The target is a bacterial protein containing a DUF2493 domain, and the sequence used here may represent just one domain of it. The site lay across helices, strand edges and their connecting loops, mixing charged side chains with hydrophobic patches and exposed backbone. The binder was an antibody Fv. All structures and binding effects described here are predictions, and none was measured.

Target sequence: MPARVIVAGSRSFNDGAHLAWSLDRLLARLDQETIILSGGARGADTLGERYAVDRGLSLMREPADWDRYGRAAGMIRNQHMSFLASHLVAFWDGTSPGTRAMIEIARNDRLQVRVVPT

Starting Fv: VH: EVQLVESGPALVKPTQTLTLTCSFSGFSSHTGIRMISWIRQPPGKALEWLALIDAGINKQYITYSSSLKTRLTISKDTSKSQVVLTMTNMDPVDTATYYCARIVRIVSDGTYFNALWGRGTLVTVSS VL: QPVLTQPPSASGTPGQRVTISCSGSSSYIGRHAVSWYQQVPGTAPKLLIYGNDYRPSGVPDRFSGSKSATSASLAISGLQSEDEADYYCAASDDSNPNPQVFGGGTKLTVL

Predicted complex (target, then binder):
Amino acid sequence: MPARVIVAGSRSFNDGAHLAWSLDRLLARLDQETIILSGGARGADTLGERYAVDRGLSLMREPADWDRYGRAAGMIRNQHMSFLASHLVAFWDGTSPGTRAMIEIARNDRLQVRVVPT
Amino acid sequence: EVQLVESGPALVKPTQTLTLTCSFSGFSSHTGIRMISWIRQPPGKALEWLALIDAGINKQYITYSSSLKTRLTISKDTSKSQVVLTMTNMDPVDTATYYCARIVRIVSDGTYFNALWGRGTLVTVSS
Amino acid sequence: QPVLTQPPSASGTPGQRVTISCSGSSSYIGRHAVSWYQQVPGTAPKLLIYGNDYRPSGVPDRFSGSKSATSASLAISGLQSEDEADYYCAASDDSNPNPQVFGGGTKLTVL
Repeated sequence: MPARVIVAGSRSFNDGAHLAWSLDRLLARLDQETIILSGGARGADTLGERYAVDRGLSLMREPADWDRYGRAAGMIRNQHMSFLASHLVAFWDGTSPGTRAMIEIARNDRLQVRVVPT
Repeated sequence: EVQLVESGPALVKPTQTLTLTCSFSGFSSHTGIRMISWIRQPPGKALEWLALIDAGINKQYITYSSSLKTRLTISKDTSKSQVVLTMTNMDPVDTATYYCARIVRIVSDGTYFNALWGRGTLVTVSS
Repeated sequence: QPVLTQPPSASGTPGQRVTISCSGSSSYIGRHAVSWYQQVPGTAPKLLIYGNDYRPSGVPDRFSGSKSATSASLAISGLQSEDEADYYCAASDDSNPNPQVFGGGTKLTVL
């Protein structure tokens, strides 16, 4: 069973080198085939996709359906990603409420959670 | 650094079988070498997709160009970090630069794209 | 048989915006993500756009992609002389097995 790793964080996060270093360390410990899950947002989500492309990992994209769910779309998408995933790596400044919510969803679903301070 | 390098003969006579090897390095065990495509480009002409192998942990999935499928065989050498393409009954129209490329899969829509390309190897088919 | 069709050539002047189209049936373009490749003469192709509109590391944001049910487009804004290259679209075939197909390529000239 491949590991399914959500990469999340703020839309303003732009440190691709830090993200790559953190994910390299995590994936080395997993010793599994890995799929990167992306919510499709700017920032950490985009950098996570770029990491997957650079490393040749499979992608799973779960964009929010704003047309169907309106303001709830982001939360619904995050809950769905947590249902599909085994791990969360969150790049979090300690204040972003969207990232806090993603972390809480993943912990409630008992994912392996790594919070990387930014 | 991940690298792909094509190797094989520069010159092949008509009717002979071409064997090309795609060697890859710089991969870790968890990223693996799963998905490789072969593409060719005759001089001055467009890219033409030839074949794809998805050699996952449990099962291989192989696809060939429909127009060339009777002439192509692709396999992965699990012991050598190599993918091998053979193409039988070569003809002068098969003169081209042959590329291997690393594929990334988008699982949610079932598509693939060629994320990293080798530098290519020119194969000339001539009497 | 369905093919991805691109204009054989395109041109623009430095600083302008150029759009290159890629047309196909809805079973190709409409169902599958499109990728774009840049090939500078004498070199191997490199990935420019994946997943219709995503840029990998190292591709400037002046390159963008879009897609509709039967067409995809690559746009290059702020055109520069080094953008002179061949551009190819690609998509997965919806048949089983899902082989890839390339467009015929577009030669972009920067005037």

Numbering runs sequentially along each chain, rather than by an antibody scheme. Binder residues carry a VH or VL label, and unlabelled residues belong to the target.

At the start, CDR-H3 lay along the target strand at L59 to R61, with VH R105 and VH V107 pairing backbone to backbone with L59. VH F113 and VL Y50 rested on V53, while CDR-L2 faced the helix carrying E49, R50 and D54. In CDR-H1, VH H30 lay against L27 and A28, and VH R34 formed a salt bridge with E33.

The first mutant, VH V104I + VL Y54F + VL S57I, scored far below the starting design. No reliable binding pose emerged. Isoleucine added bulk where VH V104 had met G56, and it removed the VL S57 hydroxyl that bonded to D54. Either might have mattered, as might the lost hydroxyl of VL Y54.

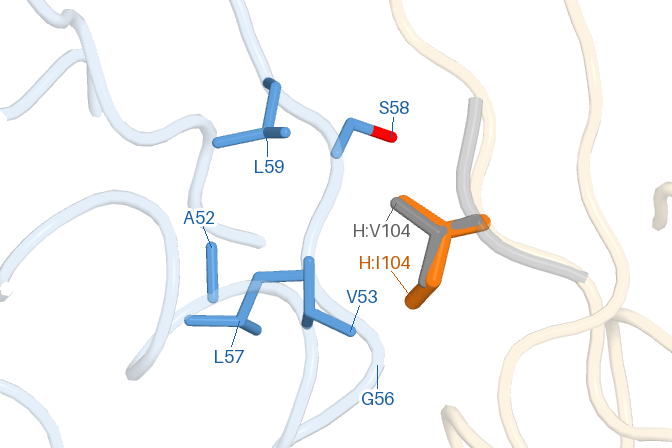
VH V104I overlaid on the earlier pose near V53, G56 and L59, with the old side chain gray, the new one orange and target residues blue. In every panel, a dashed line is a polar contact in that particular model; a bond that most other predictions lack is treated as absent in the text.

With VH V104M + VL G51Q + VL P56Y, the modelled interface deteriorated sharply. The Fv bound differently: VH M104 lay on H80 and F83, VL Y56 on F83, and VL Q51 bonded to R4. Each mutation enlarged a residue near the original site, so crowding is a plausible cause.

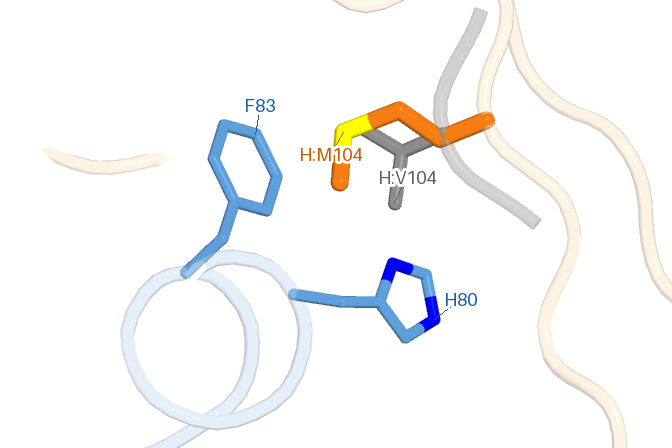
VH V104M near H80 and F83, with the old binder overlaid on the mutant's pose.

VH R102L + VH S108T + VL Y50G was expected to reduce affinity. VH L102 still touched G56 but could not replace arginine's hydrogen bond to the R55 backbone. VH T108 kept M60 but lost the bond to the R61 backbone, and glycine removed the VL Y50 contacts with E49 and V53. The pose shifted, and VH F113 also left V53.

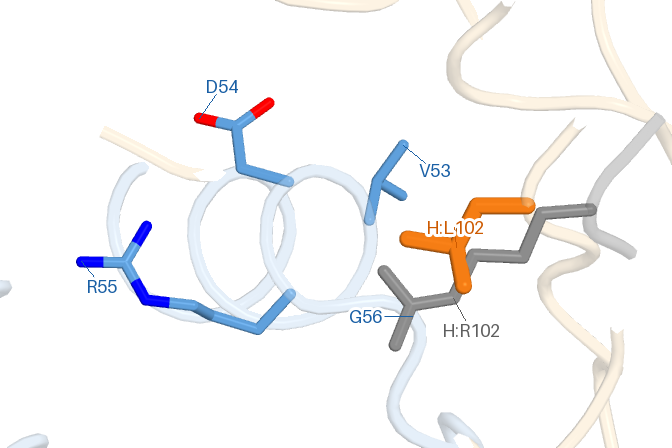
VH R102L beside the target segment from V53 to G56.

VH R105L alone scored level with the starting design, although VH R102 lost its bond to R55. Leucine preserved the pairing with L59. Because that bond uses main-chain atoms, the side chain probably had some freedom.

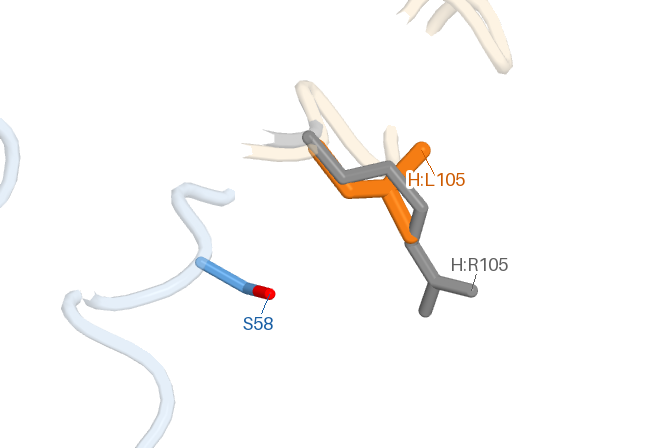
VH R105L next to S58.

For VH S29D + VH R102N + VH S108L, predicted affinity fell steeply. The complex had no dependable pose. VH S29 had made no lasting contact, but asparagine may have been too short to reach the backbone bound by VH R102, and leucine lacked the hydroxyl of VH S108.

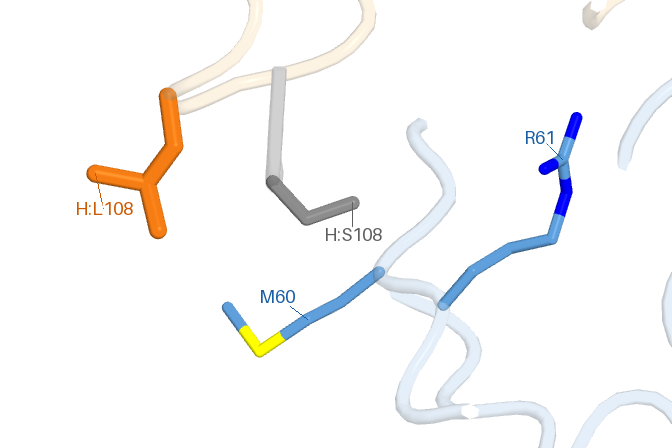
VH S108L overlaid on the earlier pose beside M60 and R61.

The single mutant VH R34S scored below the starting design. Hydrogen bonds to E33 replaced the salt bridge, and the Fv shifted. CDR-H1 gained backbone pairing with E33 and T34, but VH T31 left L57, VH V104 left G56, and VH R102 released R55. The gains apparently did not cover those losses.

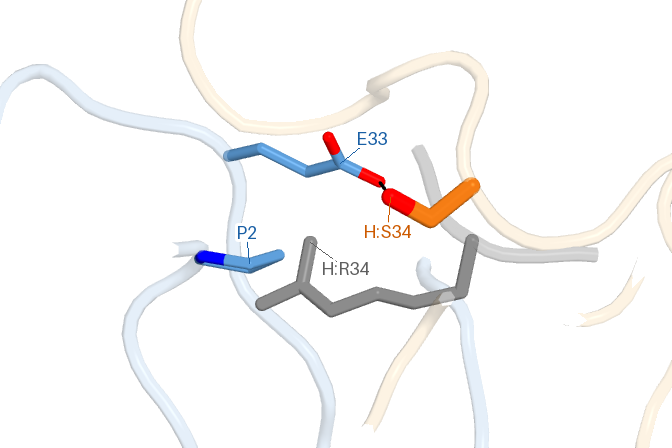
VH R34S near P2 and E33, with the old binder overlaid on the mutant's pose.

VH A115S improved the modelled interface and became the best design so far. Like alanine, serine only grazed V53. The visible change was at VH R102, whose hydrogen bond moved from the backbone of R55 to that of V53. The small polar residue may have helped indirectly, by adjusting the base of CDR-H3.

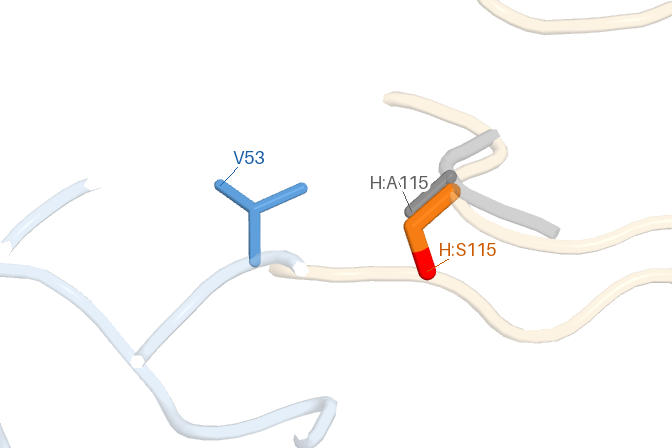
VH A115S beside V53.

Adding VH S29K left predicted affinity essentially unchanged, and it was not kept. Serine had only brushed D31, whereas lysine formed a salt bridge with it. Meanwhile VH I106 lost its contact with R61. Exposed salt bridges often yield little because water already stabilizes both charges.

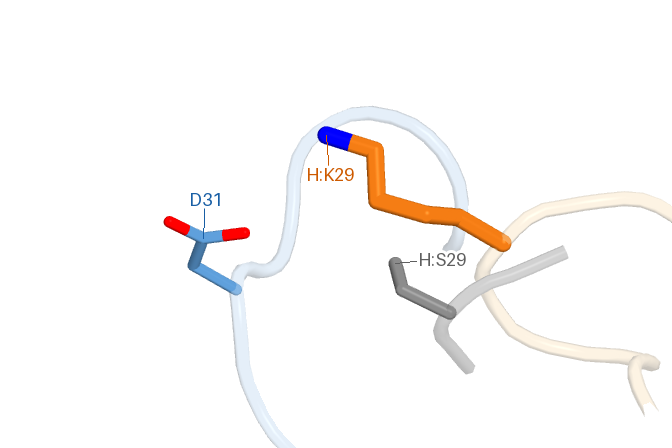
VH S29K and D31.

VH H30Y + VH R34D + VL Y50V scored far below the best design so far. Aspartate put a negative charge where arginine had paired with E33, and valine could not make the tyrosine's hydrogen bond to E49. The Fv adopted another pose, with VH Y30 on Q79 instead of L27 and A28, and VL V50 on L84.

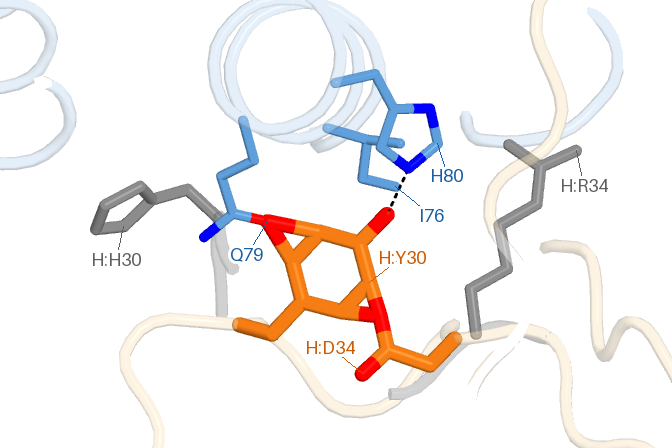
VH H30Y + VH R34D near I76, Q79 and H80, with the old binder overlaid on the mutant's pose.

A large deterioration of the modelled interface followed VH T31S + VH S115D + VL Y54R. VH S31 touched R55 instead of L57. VL R54 gained a salt bridge with E49 but also lay against the like-charged R61, while VH D115 pressed a carboxylate against hydrophobic V53. Either charge placement could have been costly.

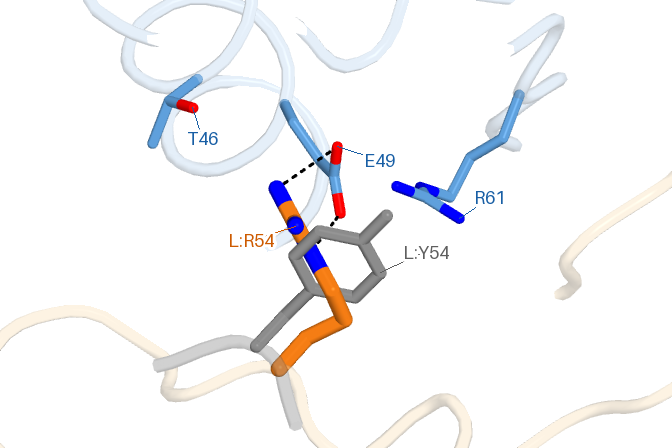
VL Y54R among T46, E49 and R61.

VH R34S, now on the design carrying VH A115S, was expected to reduce affinity. This time serine made no lasting target contact, so the E33 salt bridge went unreplaced. VH I106 also came away from R61.

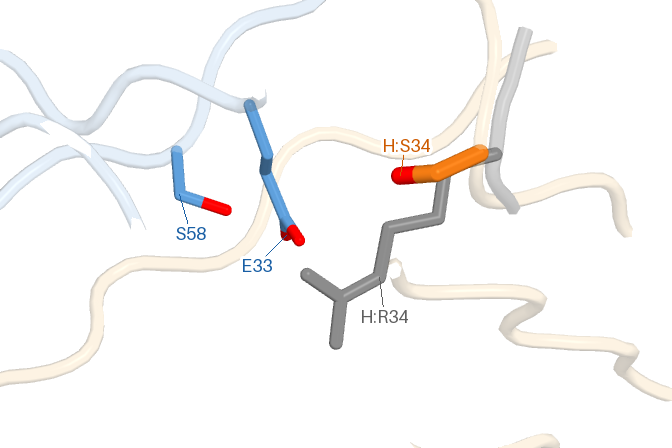
VH R34S near E33 and S58.

The mutant VH R102Y + VH R105S + VL G51D scored far below the best design so far. It could not be placed reliably. VH R102 had been bonding to the backbone of both V53 and D54. Arginine suits the exposed carbonyls at a helix end, and tyrosine probably could not mimic it, though the other mutations were not tested separately.

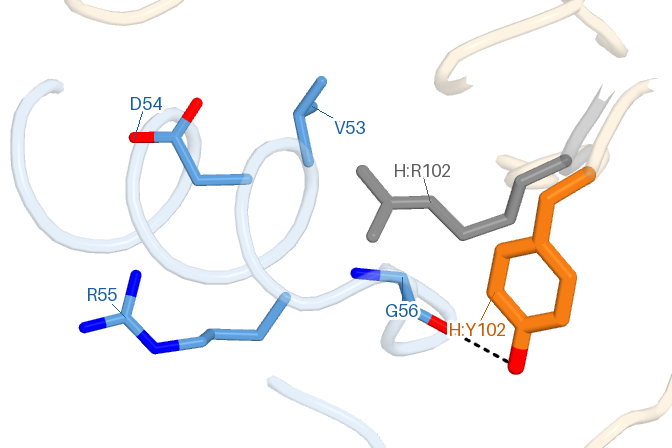
VH R102Y beside V53, D54, R55 and G56.

VH R34H + VH S108Y + VL Y50L was expected to reduce affinity greatly. No convincing pose was found. The mutations altered the partners of E33, the R61 backbone and E49 all at once, and a tyrosine may also have been too large for the space beside M60.

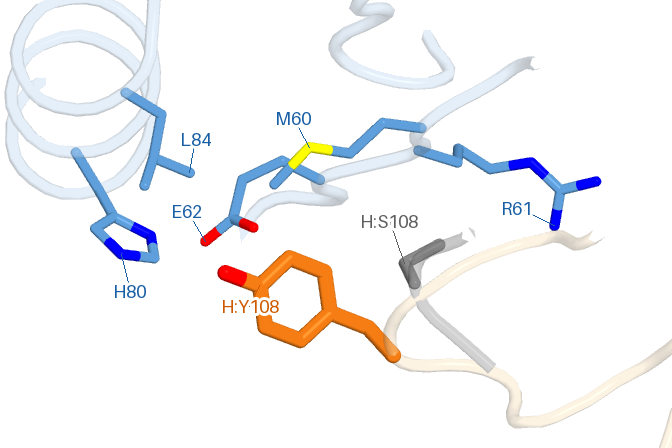
VH S108Y with M60, R61, E62, H80 and L84.

With VH G56N + VH R105H + VL Y54M, the modelled interface improved, giving a new best design so far. VH N56, unlike the glycine, just reached E33, while VH I57 lost contact with it. VH H105 retained the L59 backbone pairing. Flexible, uncharged VL M54 lightly touched T46, E49 and R61, where tyrosine had rested on R61. These modest changes do not clearly explain the gain.

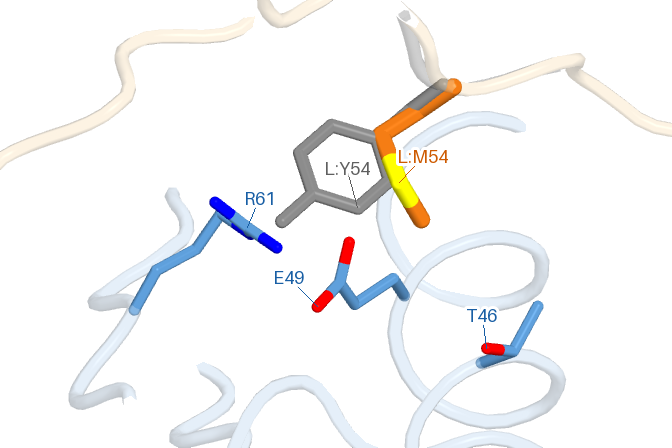
VL Y54M among T46, E49 and R61.

VH T31S + VH R34S + VH D54K scored above that design and was carried forward. VH S31 loosened the contact with L57, the E33 salt bridge disappeared, and VH position 54 remained out of contact. However, VH H30 traded its A28 contact for hydrogen bonds to the backbones of L27 and T34, and VH S28 met R55. Reseating of CDR-H1 may explain the gain. Since VH R34S alone had scored lower twice, its effect seemed to depend on the surrounding mutations.

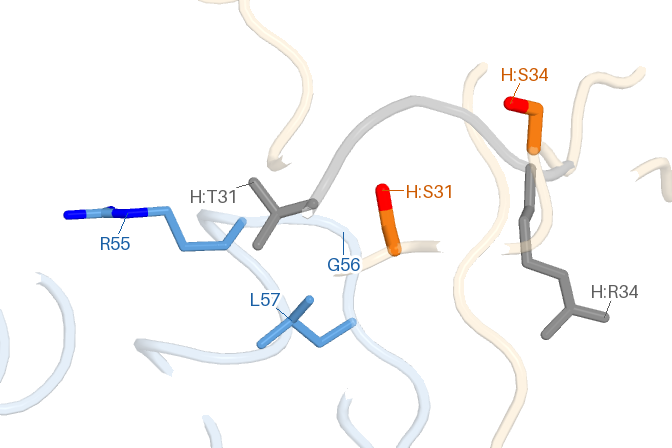
VH T31S + VH R34S near R55, G56 and L57, with the old binder overlaid on the mutant's pose.

The modelled interface deteriorated severely with VL M54W + VL R55Q + VL P56W. The pose became uncertain. This stretch had touched R61 and bonded to R50 through the VL R55 backbone. Glutamine removed a positive charge near R50, but any relief may have been outweighed by fitting tryptophans on both sides.

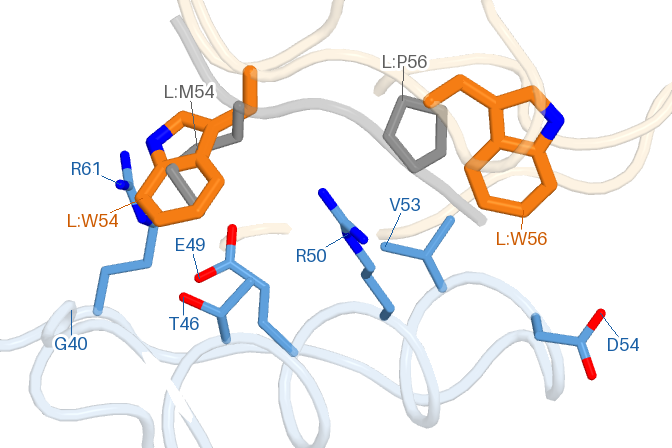
VL M54W + VL P56W facing E49, R50, V53, D54 and R61.

VH S29K + VH I57D + VL P56A scored about the same as the best design so far and was not adopted. VH K29 skimmed A28 and L30, VH position 57 stayed clear of the target, and VL A56 kept only a faint contact with R50. VH S28 lost R55. The mutated positions appeared peripheral.

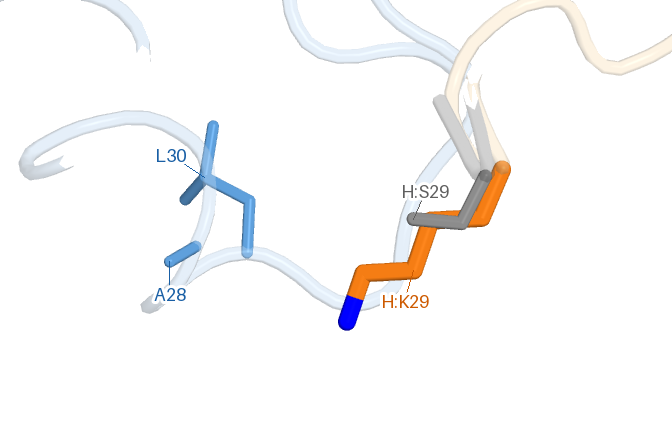
VH S29K near A28 and L30.

The best design overall therefore carried VH T31S + R34S + D54K + G56N + R105H + A115S and VL Y54M. It scored far above the start, with a confidently predicted interface.

Final Fv: VH: EVQLVESGPALVKPTQTLTLTCSFSGFSSHSGISMISWIRQPPGKALEWLALIKANINKQYITYSSSLKTRLTISKDTSKSQVVLTMTNMDPVDTATYYCARIVHIVSDGTYFNSLWGRGTLVTVSS VL: QPVLTQPPSASGTPGQRVTISCSGSSSYIGRHAVSWYQQVPGTAPKLLIYGNDMRPSGVPDRFSGSKSATSASLAISGLQSEDEADYYCAASDDSNPNPQVFGGGTKLTVL

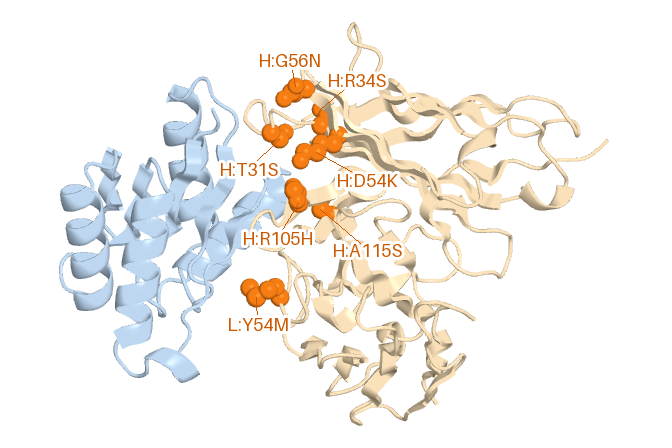
The final complex, with the target pale blue, the binder pale orange and side chains that differ from the start as orange spheres.

The predictions favor a binder that engages this target's exposed backbone. VH positions 105 and 107 paired with L59, and position 105 accepted arginine, leucine or histidine. The favored side chains were a small hydroxyl-bearing one at VH 108 for R61, arginine at VH 102 for the V53 and D54 carbonyls, and histidine at VH 30, which bonded to the L27 and T34 backbones. V53 was covered by aromatic VH F113 and VL Y50, the latter also bonding to E49, while compact VH V104 met G56 and VL S57 bonded to D54. Serine at VH 115 was the only mutation to help on its own.

The predictions argue against extra bulk at VH 104, VH 108 or in CDR-L2, against replacing VH R102 or VL Y50, and against placing a carboxylate on V53 or an arginine against R61, although these warnings all rest on combined mutations. A new salt bridge did not guarantee a gain, and giving up the one to E33 was favored only in a mutant that also reseated CDR-H1 against the target backbone.